# Designing a two-helix binder against a TrmB family regulator

The target is a TrmB family transcriptional regulator from Halobacteria, a member of a family of archaeal proteins that control transcription. The chemical problem is a mixed surface. Greasy side chains lie beside positive charges, with a negative charge close by, so a binder has to cover nonpolar area while placing its own charges with care. The binder is a 72-residue minibinder that meets this surface with two helices.

Every structure here, and every verdict on binding, came from a prediction model rather than a laboratory measurement. Each mutant was built on the running best and compared with it.

Target sequence: MTVLGELGLSSYEEKVYRTLLVTGSVTAAELSDTSGVPKGRIYDVVNGLEARNLIWRQSSDPNRYAAVQPESVVD

Starting binder sequence: SEEKEIIRRLIRIAMKFFRGPARELLKQLKKAKNKKIRKIIEKLFDAIMDAYLDIISELIRKLREIEKEENN

The predicted pose of the binder on its target:
Amino acid sequence: MTVLGELGLSSYEEKVYRTLLVTGSVTAAELSDTSGVPKGRIYDVVNGLEARNLIWRQSSDPNRYAAVQPESVVD
Amino acid sequence: SEEKEIIRRLIRIAMKFFRGPARELLKQLKKAKNKKIRKIIEKLFDAIMDAYLDIISELIRKLREIEKEENN
Repeated sequence: MTVLGELGLSSYEEKVYRTLLVTGSVTAAELSDTSGVPKGRIYDVVNGLEARNLIWRQSSDPNRYAAVQPESVVD
Repeated sequence: SEEKEIIRRLIRIAMKFFRGPARELLKQLKKAKNKKIRKIIEKLFDAIMDAYLDIISELIRKLREIEKEENN
């Protein structure tokens, strides 16, 4: 069981969060391409992660997403 | 405190040690066409990031404990 699986994340949610931790801010299309999560699933996945406060959305055209960094909670 | 500074430095070391290679693996994944090679790259990326998250979670937990003790 992974650390993220212990938090209740799906396999796709784990892939996206791990990817975002190392890519920085990217669009959903870029995230789908890089993480391997299908385009038909990417928005459901990012919505789930955002609801858990693991990522945040930057309003732009198109929207960009960034991971909440684990180490940022120490400040 | 000296302990908090050590823990913060360990977090920075872990970030440097794990994230660079993980990003490189994502670049290699984009280039790889062979299904078996791709699976190996994915496995390595997942293992590296899972280890990173395990270590970071433990370090943050310890930092929180020290901060709690210092506040009372």

In the starting model, binder helix 1 lies along target Leu21, Val22 and Glu71. Binder helix 2 runs past target Arg18 towards Leu4, Pro70 and Val74. Binder Arg19 pairs with target Glu71, while binder Asp46 and Asp50 pair with target Arg18.

## 1. p.Leu29Phe

Position 29 is on binder helix 1, where the leucine only grazed target Thr34. The substitution puts an aromatic ring there. This mutant was predicted to bind better, and it became the running best. Phe29 rested against target Thr34 and Gly36, and binder Glu42 gained a salt bridge with target Lys15. The larger side chain probably helped by covering more of the target's surface.

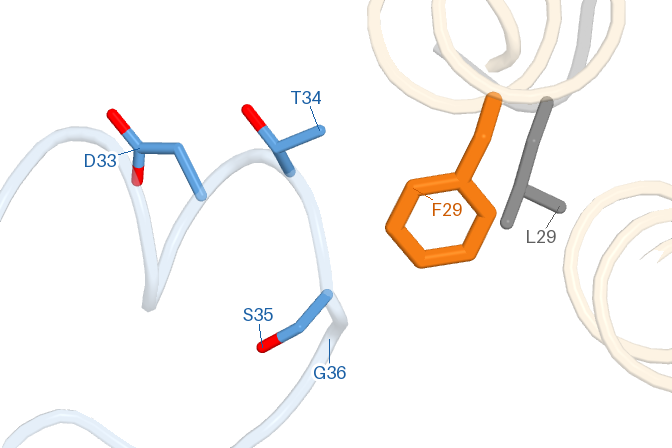
Close-up of p.Leu29Phe, with the old side chain in gray, the new one in orange and target residues Asp33, Thr34, Ser35 and Gly36 in blue. These views use one predicted model apiece and draw its polar contacts as dashes; only those that persist from model to model count as bonds in the text.

## 2. p.Leu53Val

Leu53, on binder helix 2, sat against target Leu4, Leu21 and Pro70. Valine is also nonpolar but shorter. The mutant was predicted to bind much worse, so the running best stayed as it was. Val53 still touched target Leu4 and picked up Val3, but contact with Leu21 and Pro70 was gone. The likely reason is that the smaller side chain filled less of this nonpolar site.

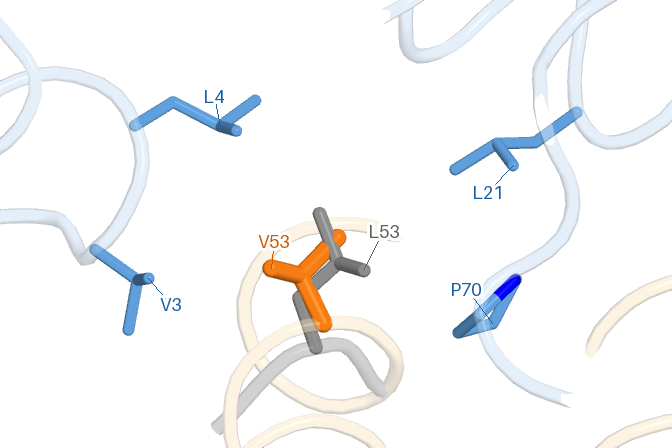
Close-up of p.Leu53Val beside target residues Val3, Leu4, Leu21 and Pro70.

## 3. p.Asp50Arg

Binder Asp50 formed a salt bridge with target Arg18 and touched target Thr2, though it also lay near the like charge of target Glu14. The substitution reverses its charge. It was predicted to bind much worse and was not carried forward. Arg50 kept the Thr2 contact but now sat close to target Arg18, positive beside positive. Binder Phe29 also lost its hold on target Thr34. Charge repulsion in place of attraction is the probable cause.

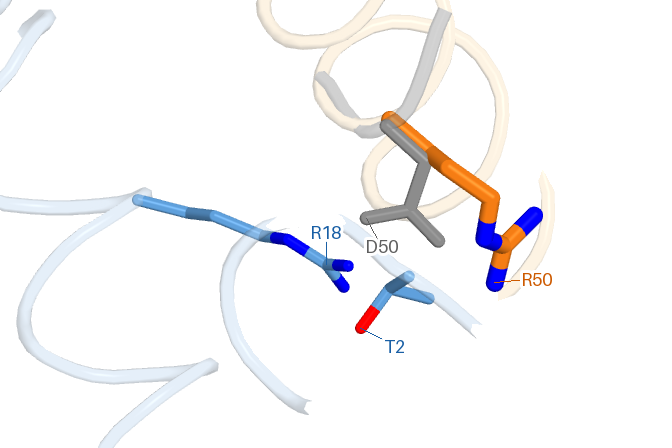
Close-up of p.Asp50Arg near target residues Thr2 and Arg18.

## 4. p.Phe45Asn

Phe45, on binder helix 2, lay across target Arg18, Thr19 and Val22. Asparagine is smaller and polar. This mutant was predicted to bind much worse, and the running best was kept. The model gave no reliable placement for Asn45, so there are no new contacts to read. Losing a large nonpolar ring beside Val22 is a plausible explanation.

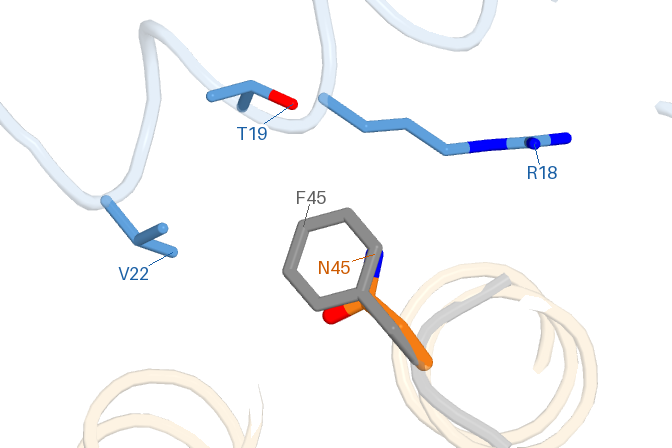
Close-up of p.Phe45Asn, laid onto the earlier design's pose, with target residues Arg18, Thr19 and Val22.

## 5. p.Leu26Tyr

Leu26, on binder helix 1, nestled against target Thr19, Val22 and Thr34. Tyrosine is bulkier and carries a hydroxyl group. The result was a mutant predicted to bind much worse, and it was set aside. Again the new side chain could not be placed with confidence. Perhaps this spot has too little room for the added bulk, but no contacts are available to confirm it.

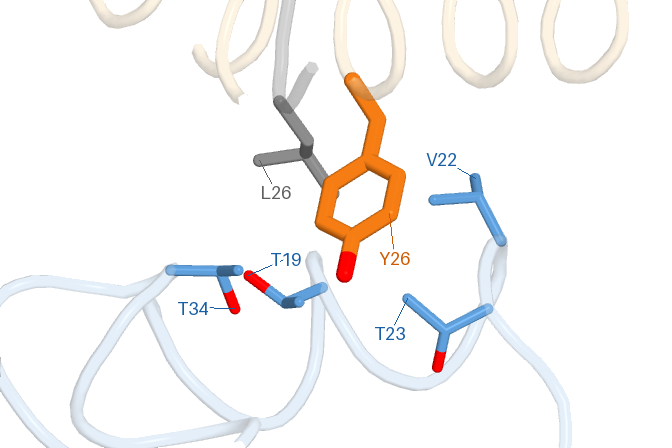
Close-up of p.Leu26Tyr with target residues Thr19, Val22, Thr23 and Thr34.

## 6. p.Asp54Tyr

Binder Asp54 made only glancing contact with target Val3. Tyrosine offers a large aromatic surface instead. The mutant was predicted to bind about as well as the running best, which was left unchanged. Tyr54 did settle against Val3, and binder Arg19 gained a salt bridge with target Glu71. Meanwhile, binder Arg64 lost its salt bridge with target Asp75 and its hydrogen bond to the backbone of Glu71. Gains and losses may simply have cancelled.

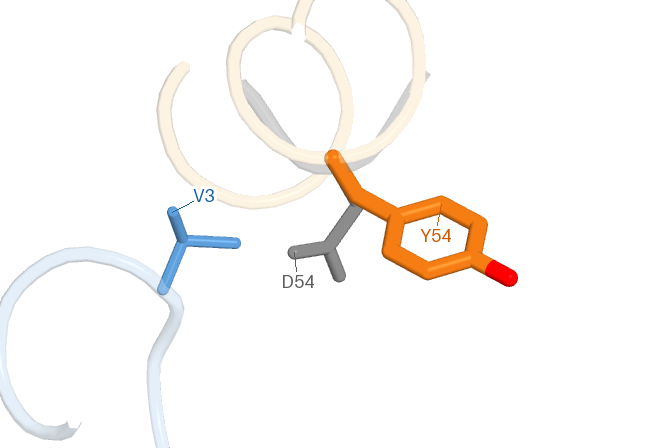
Close-up of p.Asp54Tyr beside target residue Val3.

## 7. p.Phe45Leu

This substitution returned to Phe45, still resting on target Arg18, Thr19 and Val22. Leucine stays nonpolar but gives up the aromatic ring. It was predicted to bind much worse, and the running best did not change. No trustworthy position emerged for Leu45. Since leucine is itself nonpolar, greasiness alone seems not to be enough here; the size or aromatic character of phenylalanine probably matters.

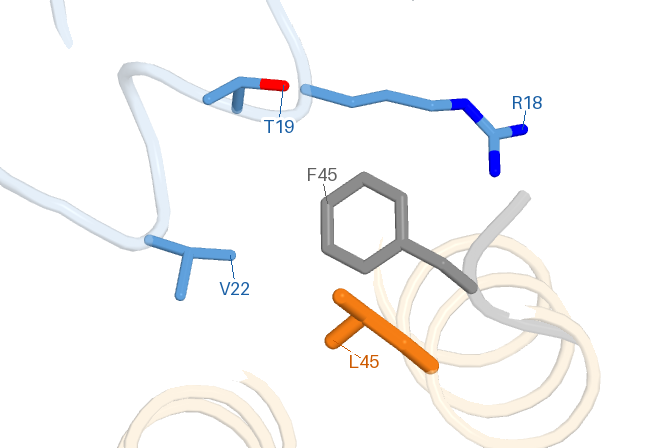
Close-up of p.Phe45Leu with target residues Arg18, Thr19 and Val22.

## 8. p.Asp54Leu

Asp54 still just brushed target Val3. Leucine replaces its charge with a mid-sized nonpolar group. There was no clear predicted change in binding, so the running best stood. Leu54 made firmer contact with Val3, while binder Arg64 lost its salt bridge with target Asp75. As with tyrosine, more contact with Val3 brought no clear predicted benefit, perhaps because the loss elsewhere offset it.

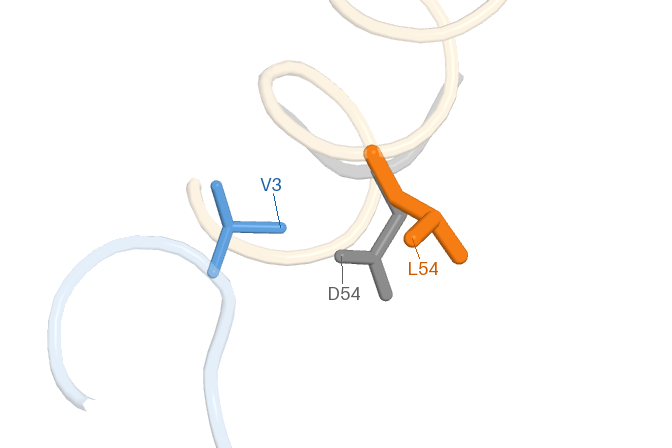
Close-up of p.Asp54Leu beside target residue Val3.

## 9. p.Glu42Ser

Binder Glu42, on helix 2, held a salt bridge with target Lys15. Serine is shorter and uncharged. This mutant was predicted to bind better and became the running best, now carrying Phe29 and Ser42. Ser42 formed a hydrogen bond to Lys15 in place of the salt bridge. The contacts don't explain the gain, since losing a charge pair would not ordinarily be expected to help.

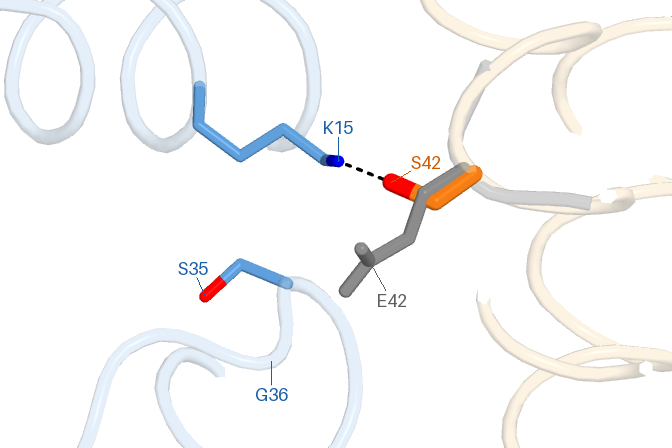
Close-up of p.Glu42Ser with target residues Lys15, Ser35 and Gly36.

## 10. p.Leu53Val

The same substitution as before was tried in the new background, where Leu53 touched target Leu4 and Pro70. The mutant was once more predicted to bind much worse and was dropped. Val53 met target Val3 and Leu4 but not Pro70, and binder Asp46 lost its contact with target Arg18. The shorter side chain again looks like the likely weakness, at least in this background.

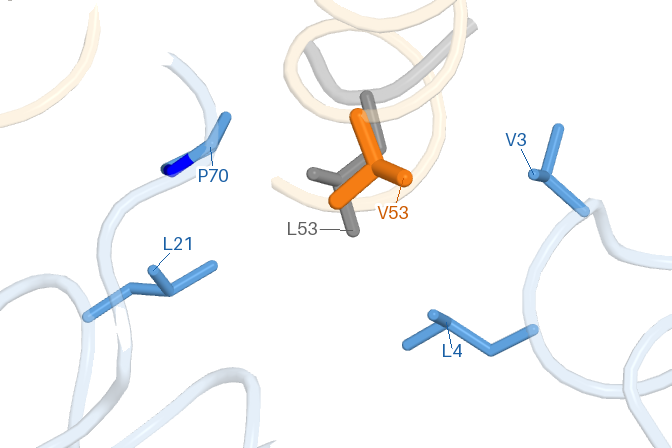
Close-up of p.Leu53Val, in the background carrying Ser42, with target residues Val3, Leu4, Leu21 and Pro70.

## 11. p.Arg19Lys + p.Phe29Leu

Binder Arg19 touched target Val22 and made hydrogen bonds to Gln69 and the backbone of Leu21. Phe29 lay on target Thr34 and Gly36. The pair keeps the positive charge at 19 and restores the original leucine at 29. Predicted binding was about the same, and the running best was retained. Lys19 kept all of Arg19's contacts and added a salt bridge with target Glu71, whereas Leu29 only skimmed Thr34. One change may have compensated for the other, but the pair cannot show it.

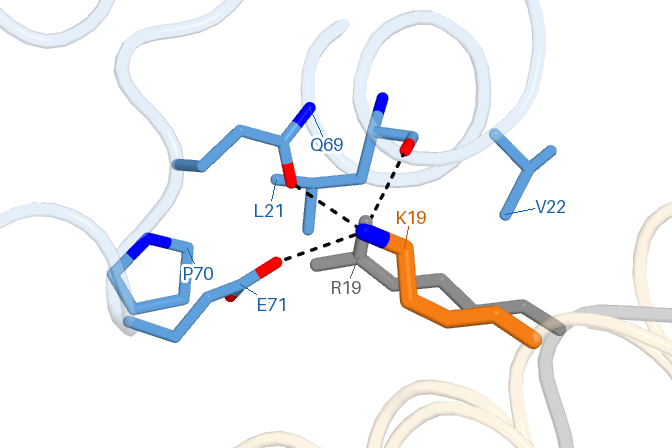
Close-up of p.Arg19Lys with target residues Leu21, Val22, Gln69, Pro70 and Glu71.

## 12. p.Arg23Gln

Binder Arg23 packed against target Val22 and formed a hydrogen bond to its backbone. Glutamine is shorter and neutral. The mutant was predicted to bind neither clearly better nor clearly worse, so it was not adopted. Gln23 stayed against Val22 without the hydrogen bond. Binder Ala22 gained contact with Val22, while binder Arg19 lost Val22 and Gln69. The positive charge at 23 therefore seems dispensable in this background.

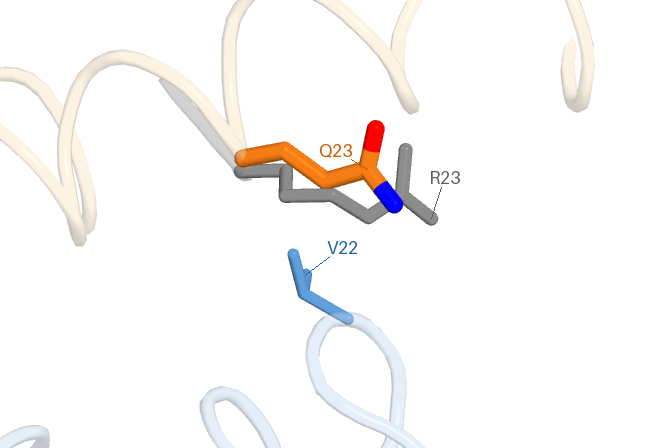
Close-up of p.Arg23Gln beside target residue Val22.

## 13. p.Ile37Glu + p.Ile56Val

Ile37 had no steady contact with the target, and Ile56 merely grazed target Pro70. Both are on binder helix 2. The double mutant was predicted to bind better and became the running best. Val56 sat more firmly on Pro70, while Glu37 remained without a steady target contact. Binder Ile11 gained Glu71 and Met15 gained Leu21, but Arg19 lost its hydrogen bonds to Gln69 and the backbone of Leu21. The firmer Pro70 contact may have helped, though the two substitutions were not separated.

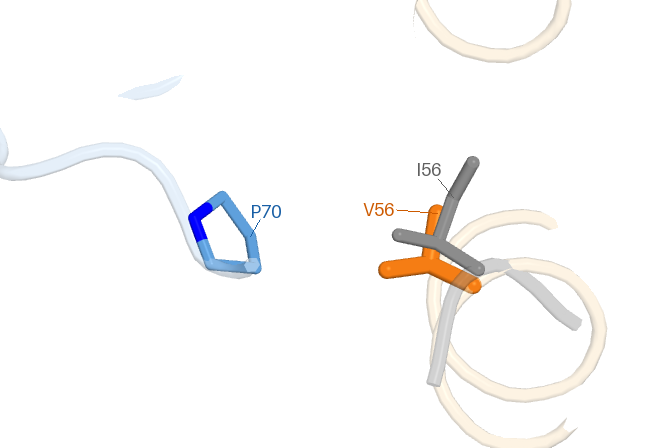
Close-up of p.Ile56Val beside target residue Pro70.

## 14. p.Ser57Asp

Binder Ser57 touched target Thr2 and formed a hydrogen bond to the backbone of Val3. Aspartate adds a negative charge. Predicted binding was essentially unchanged, and the running best stayed in place. Asp57 kept both contacts, while binder Arg64 lost its contact with target Val74. The preserved contacts fit the small effect.

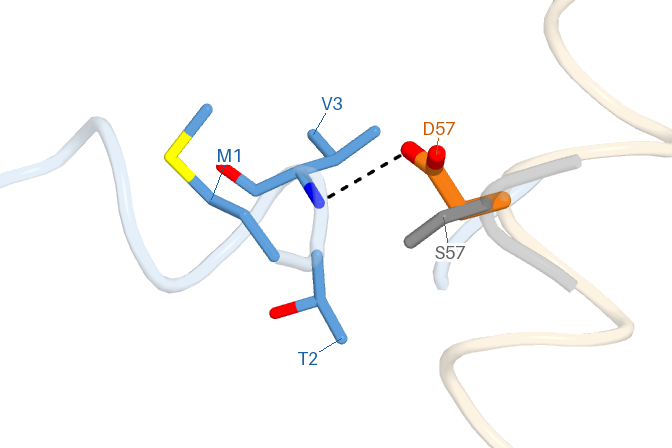
Close-up of p.Ser57Asp with target residues Met1, Thr2 and Val3.

## 15. p.Arg8Leu + p.Leu53Val + p.Ser57Asp + p.Arg64Leu

Binder Arg8 paired with target Asp75, and Arg64 paired with target Glu6 while touching Val74. Leu53 sat on target Thr2, Leu4 and Arg18; Ser57 kept the contacts just described. The combined mutant was predicted to bind better and became the running best.

Leu8 now lay on target Glu71, Leu64 on Met1 and Val53 on Leu4 alone. Asp57 formed hydrogen bonds to the backbone of target Leu4 and Gly5. Binder Asp46, however, lost its salt bridge with target Arg18. New nonpolar contacts may have outweighed the lost charge pairs, but no single substitution can take the credit. Val53 was evidently tolerated in this company, unlike in the two earlier backgrounds.

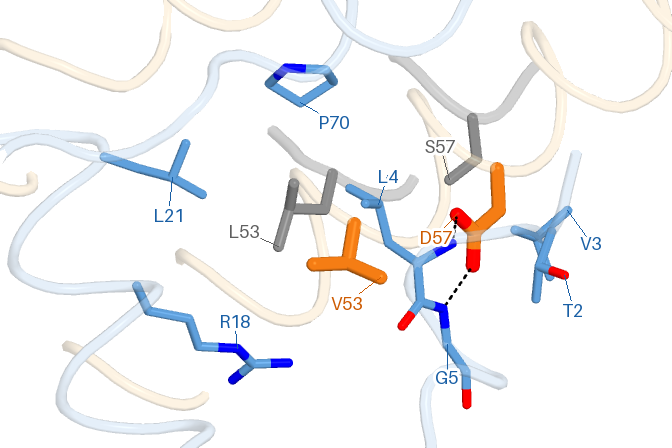
Close-up of p.Leu53Val and p.Ser57Asp with target residues Thr2, Val3, Leu4, Gly5, Arg18, Leu21 and Pro70.

## 16. p.Val53Ile + p.Ile60Val

Val53 touched target Leu4, and binder Ile60 touched target Met1, Val3 and Val74. The pair enlarges one side chain and trims the other. It was predicted to bind much worse, leaving the running best untouched. Ile53 still met Leu4, but Val60 kept only Val74. The reduced reach of valine at 60 is a possible cause, though the substitutions were not tested apart.

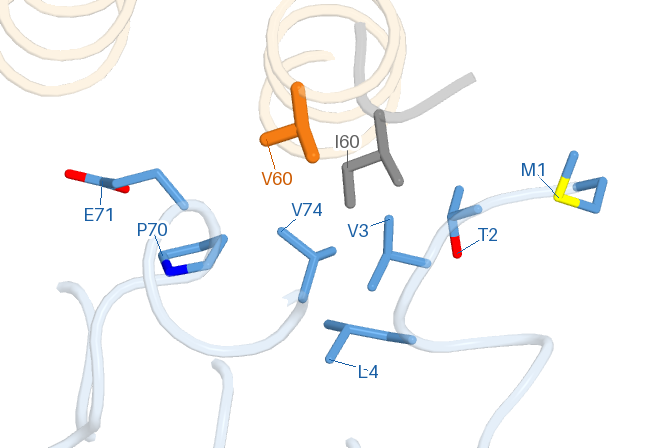
Close-up of p.Ile60Val with target residues Met1, Thr2, Val3, Leu4, Pro70, Glu71 and Val74.

## 17. p.Ile11Glu + p.Arg19Tyr + p.Ser42Ala + p.Asp46Glu

Binder Ile11 lay on target Glu71 and Arg19 on target Val22. Ser42 formed a hydrogen bond to target Lys15, and Asp46 a salt bridge with the same lysine. The combined mutant was predicted to bind much worse and was rejected. None of the four new side chains had a dependable placement. Glu11 could have brought a like charge towards target Glu71, but the blame cannot be assigned among the four.

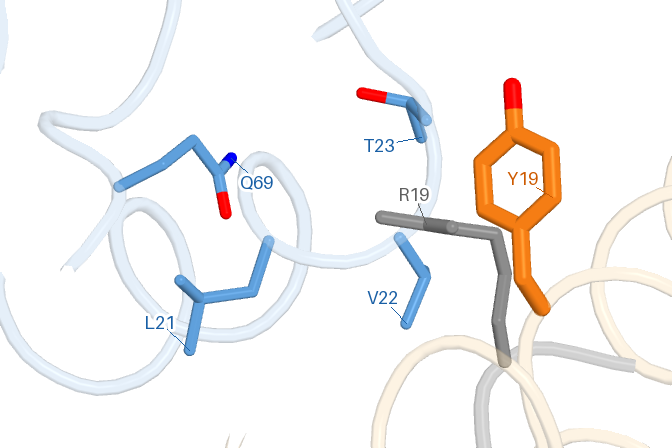
Close-up of p.Arg19Tyr with target residues Leu21, Val22, Thr23 and Gln69.

## 18. p.Met15Leu + p.Ala22Met + p.Arg23Phe + p.Val53Ser

Binder Met15 rested on target Leu21 and Val22, Ala22 on Val22, and Val53 on Leu4. Arg23 touched Val22 and formed a hydrogen bond to its backbone. This mutant was predicted to bind much worse, so the running best held. The new side chains had no clear placement. Added bulk at 22 and 23, or a polar serine at 53, could each have contributed; the data don't distinguish them.

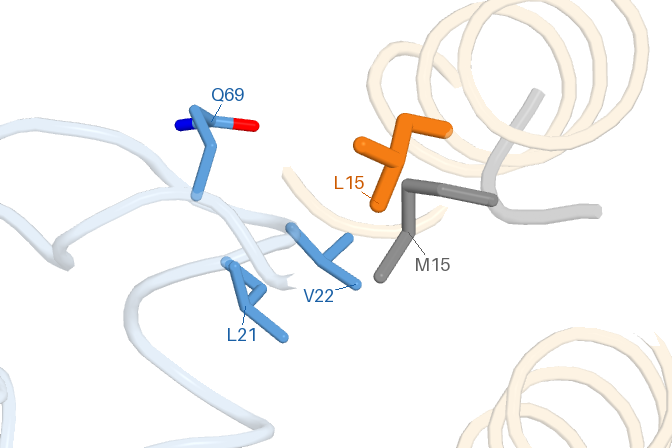
Close-up of p.Met15Leu with target residues Leu21, Val22 and Gln69.

## The final design

The overall best was the mutant from the fifteenth trial. It carries Leu8, Phe29, Glu37, Ser42, Val53, Val56, Asp57 and Leu64, and it was predicted to bind much better than the starting design.

Final binder sequence: SEEKEIILRLIRIAMKFFRGPARELLKQFKKAKNKKERKIISKLFDAIMDAYVDIVDELIRKLLEIEKEENN

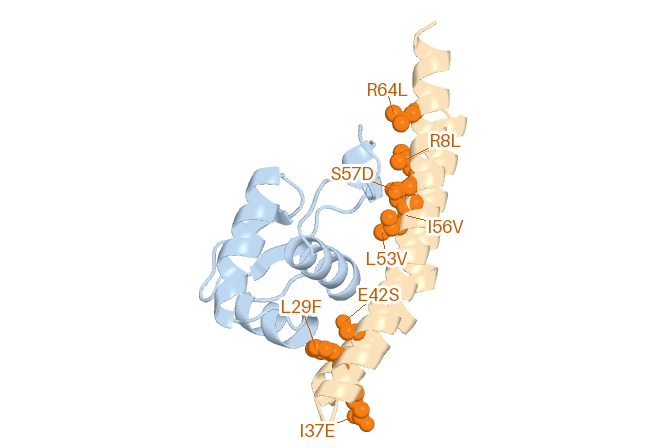
The whole final complex, with the target in pale blue, the binder in pale orange and the side chains that differ from the start shown as orange spheres.

## What this target wants from a binder

The predictions most clearly favor phenylalanine at binder position 45, against target Arg18 and Val22: neither a polar nor a smaller nonpolar replacement held up. They also favor leucine at 26 over bulkier tyrosine, and a negative charge at 50 to face target Arg18. Avoid a positive charge there.

Near target Thr34 and Gly36, phenylalanine at 29 looked better than leucine when tested alone, although reverting it alongside a change at 19 made no clear difference. Serine at 42 was favored over glutamate beside target Lys15, for reasons the contacts leave open.

At the far end of helix 2, nonpolar side chains at 53, 56, 60 and 64 cover target Met1, Leu4, Pro70 and Val74. Position 53 depends on its surroundings: valine was unfavorable alone but acceptable with leucines at 8 and 64 and aspartate at 57. Isoleucine at 60 is the safer choice, since valine appeared only in a failed pair. Aspartate at 57 suits the backbone of target Leu4 and Gly5, but had no clear effect alone.

Positions 54 and 23 tolerated the single changes tried, so they promise less. Ile11 and Met15 touch Glu71 and the Leu21–Val22 patch, respectively, but were altered only in groups that failed. Until they are tested singly, the predictions favor leaving them alone.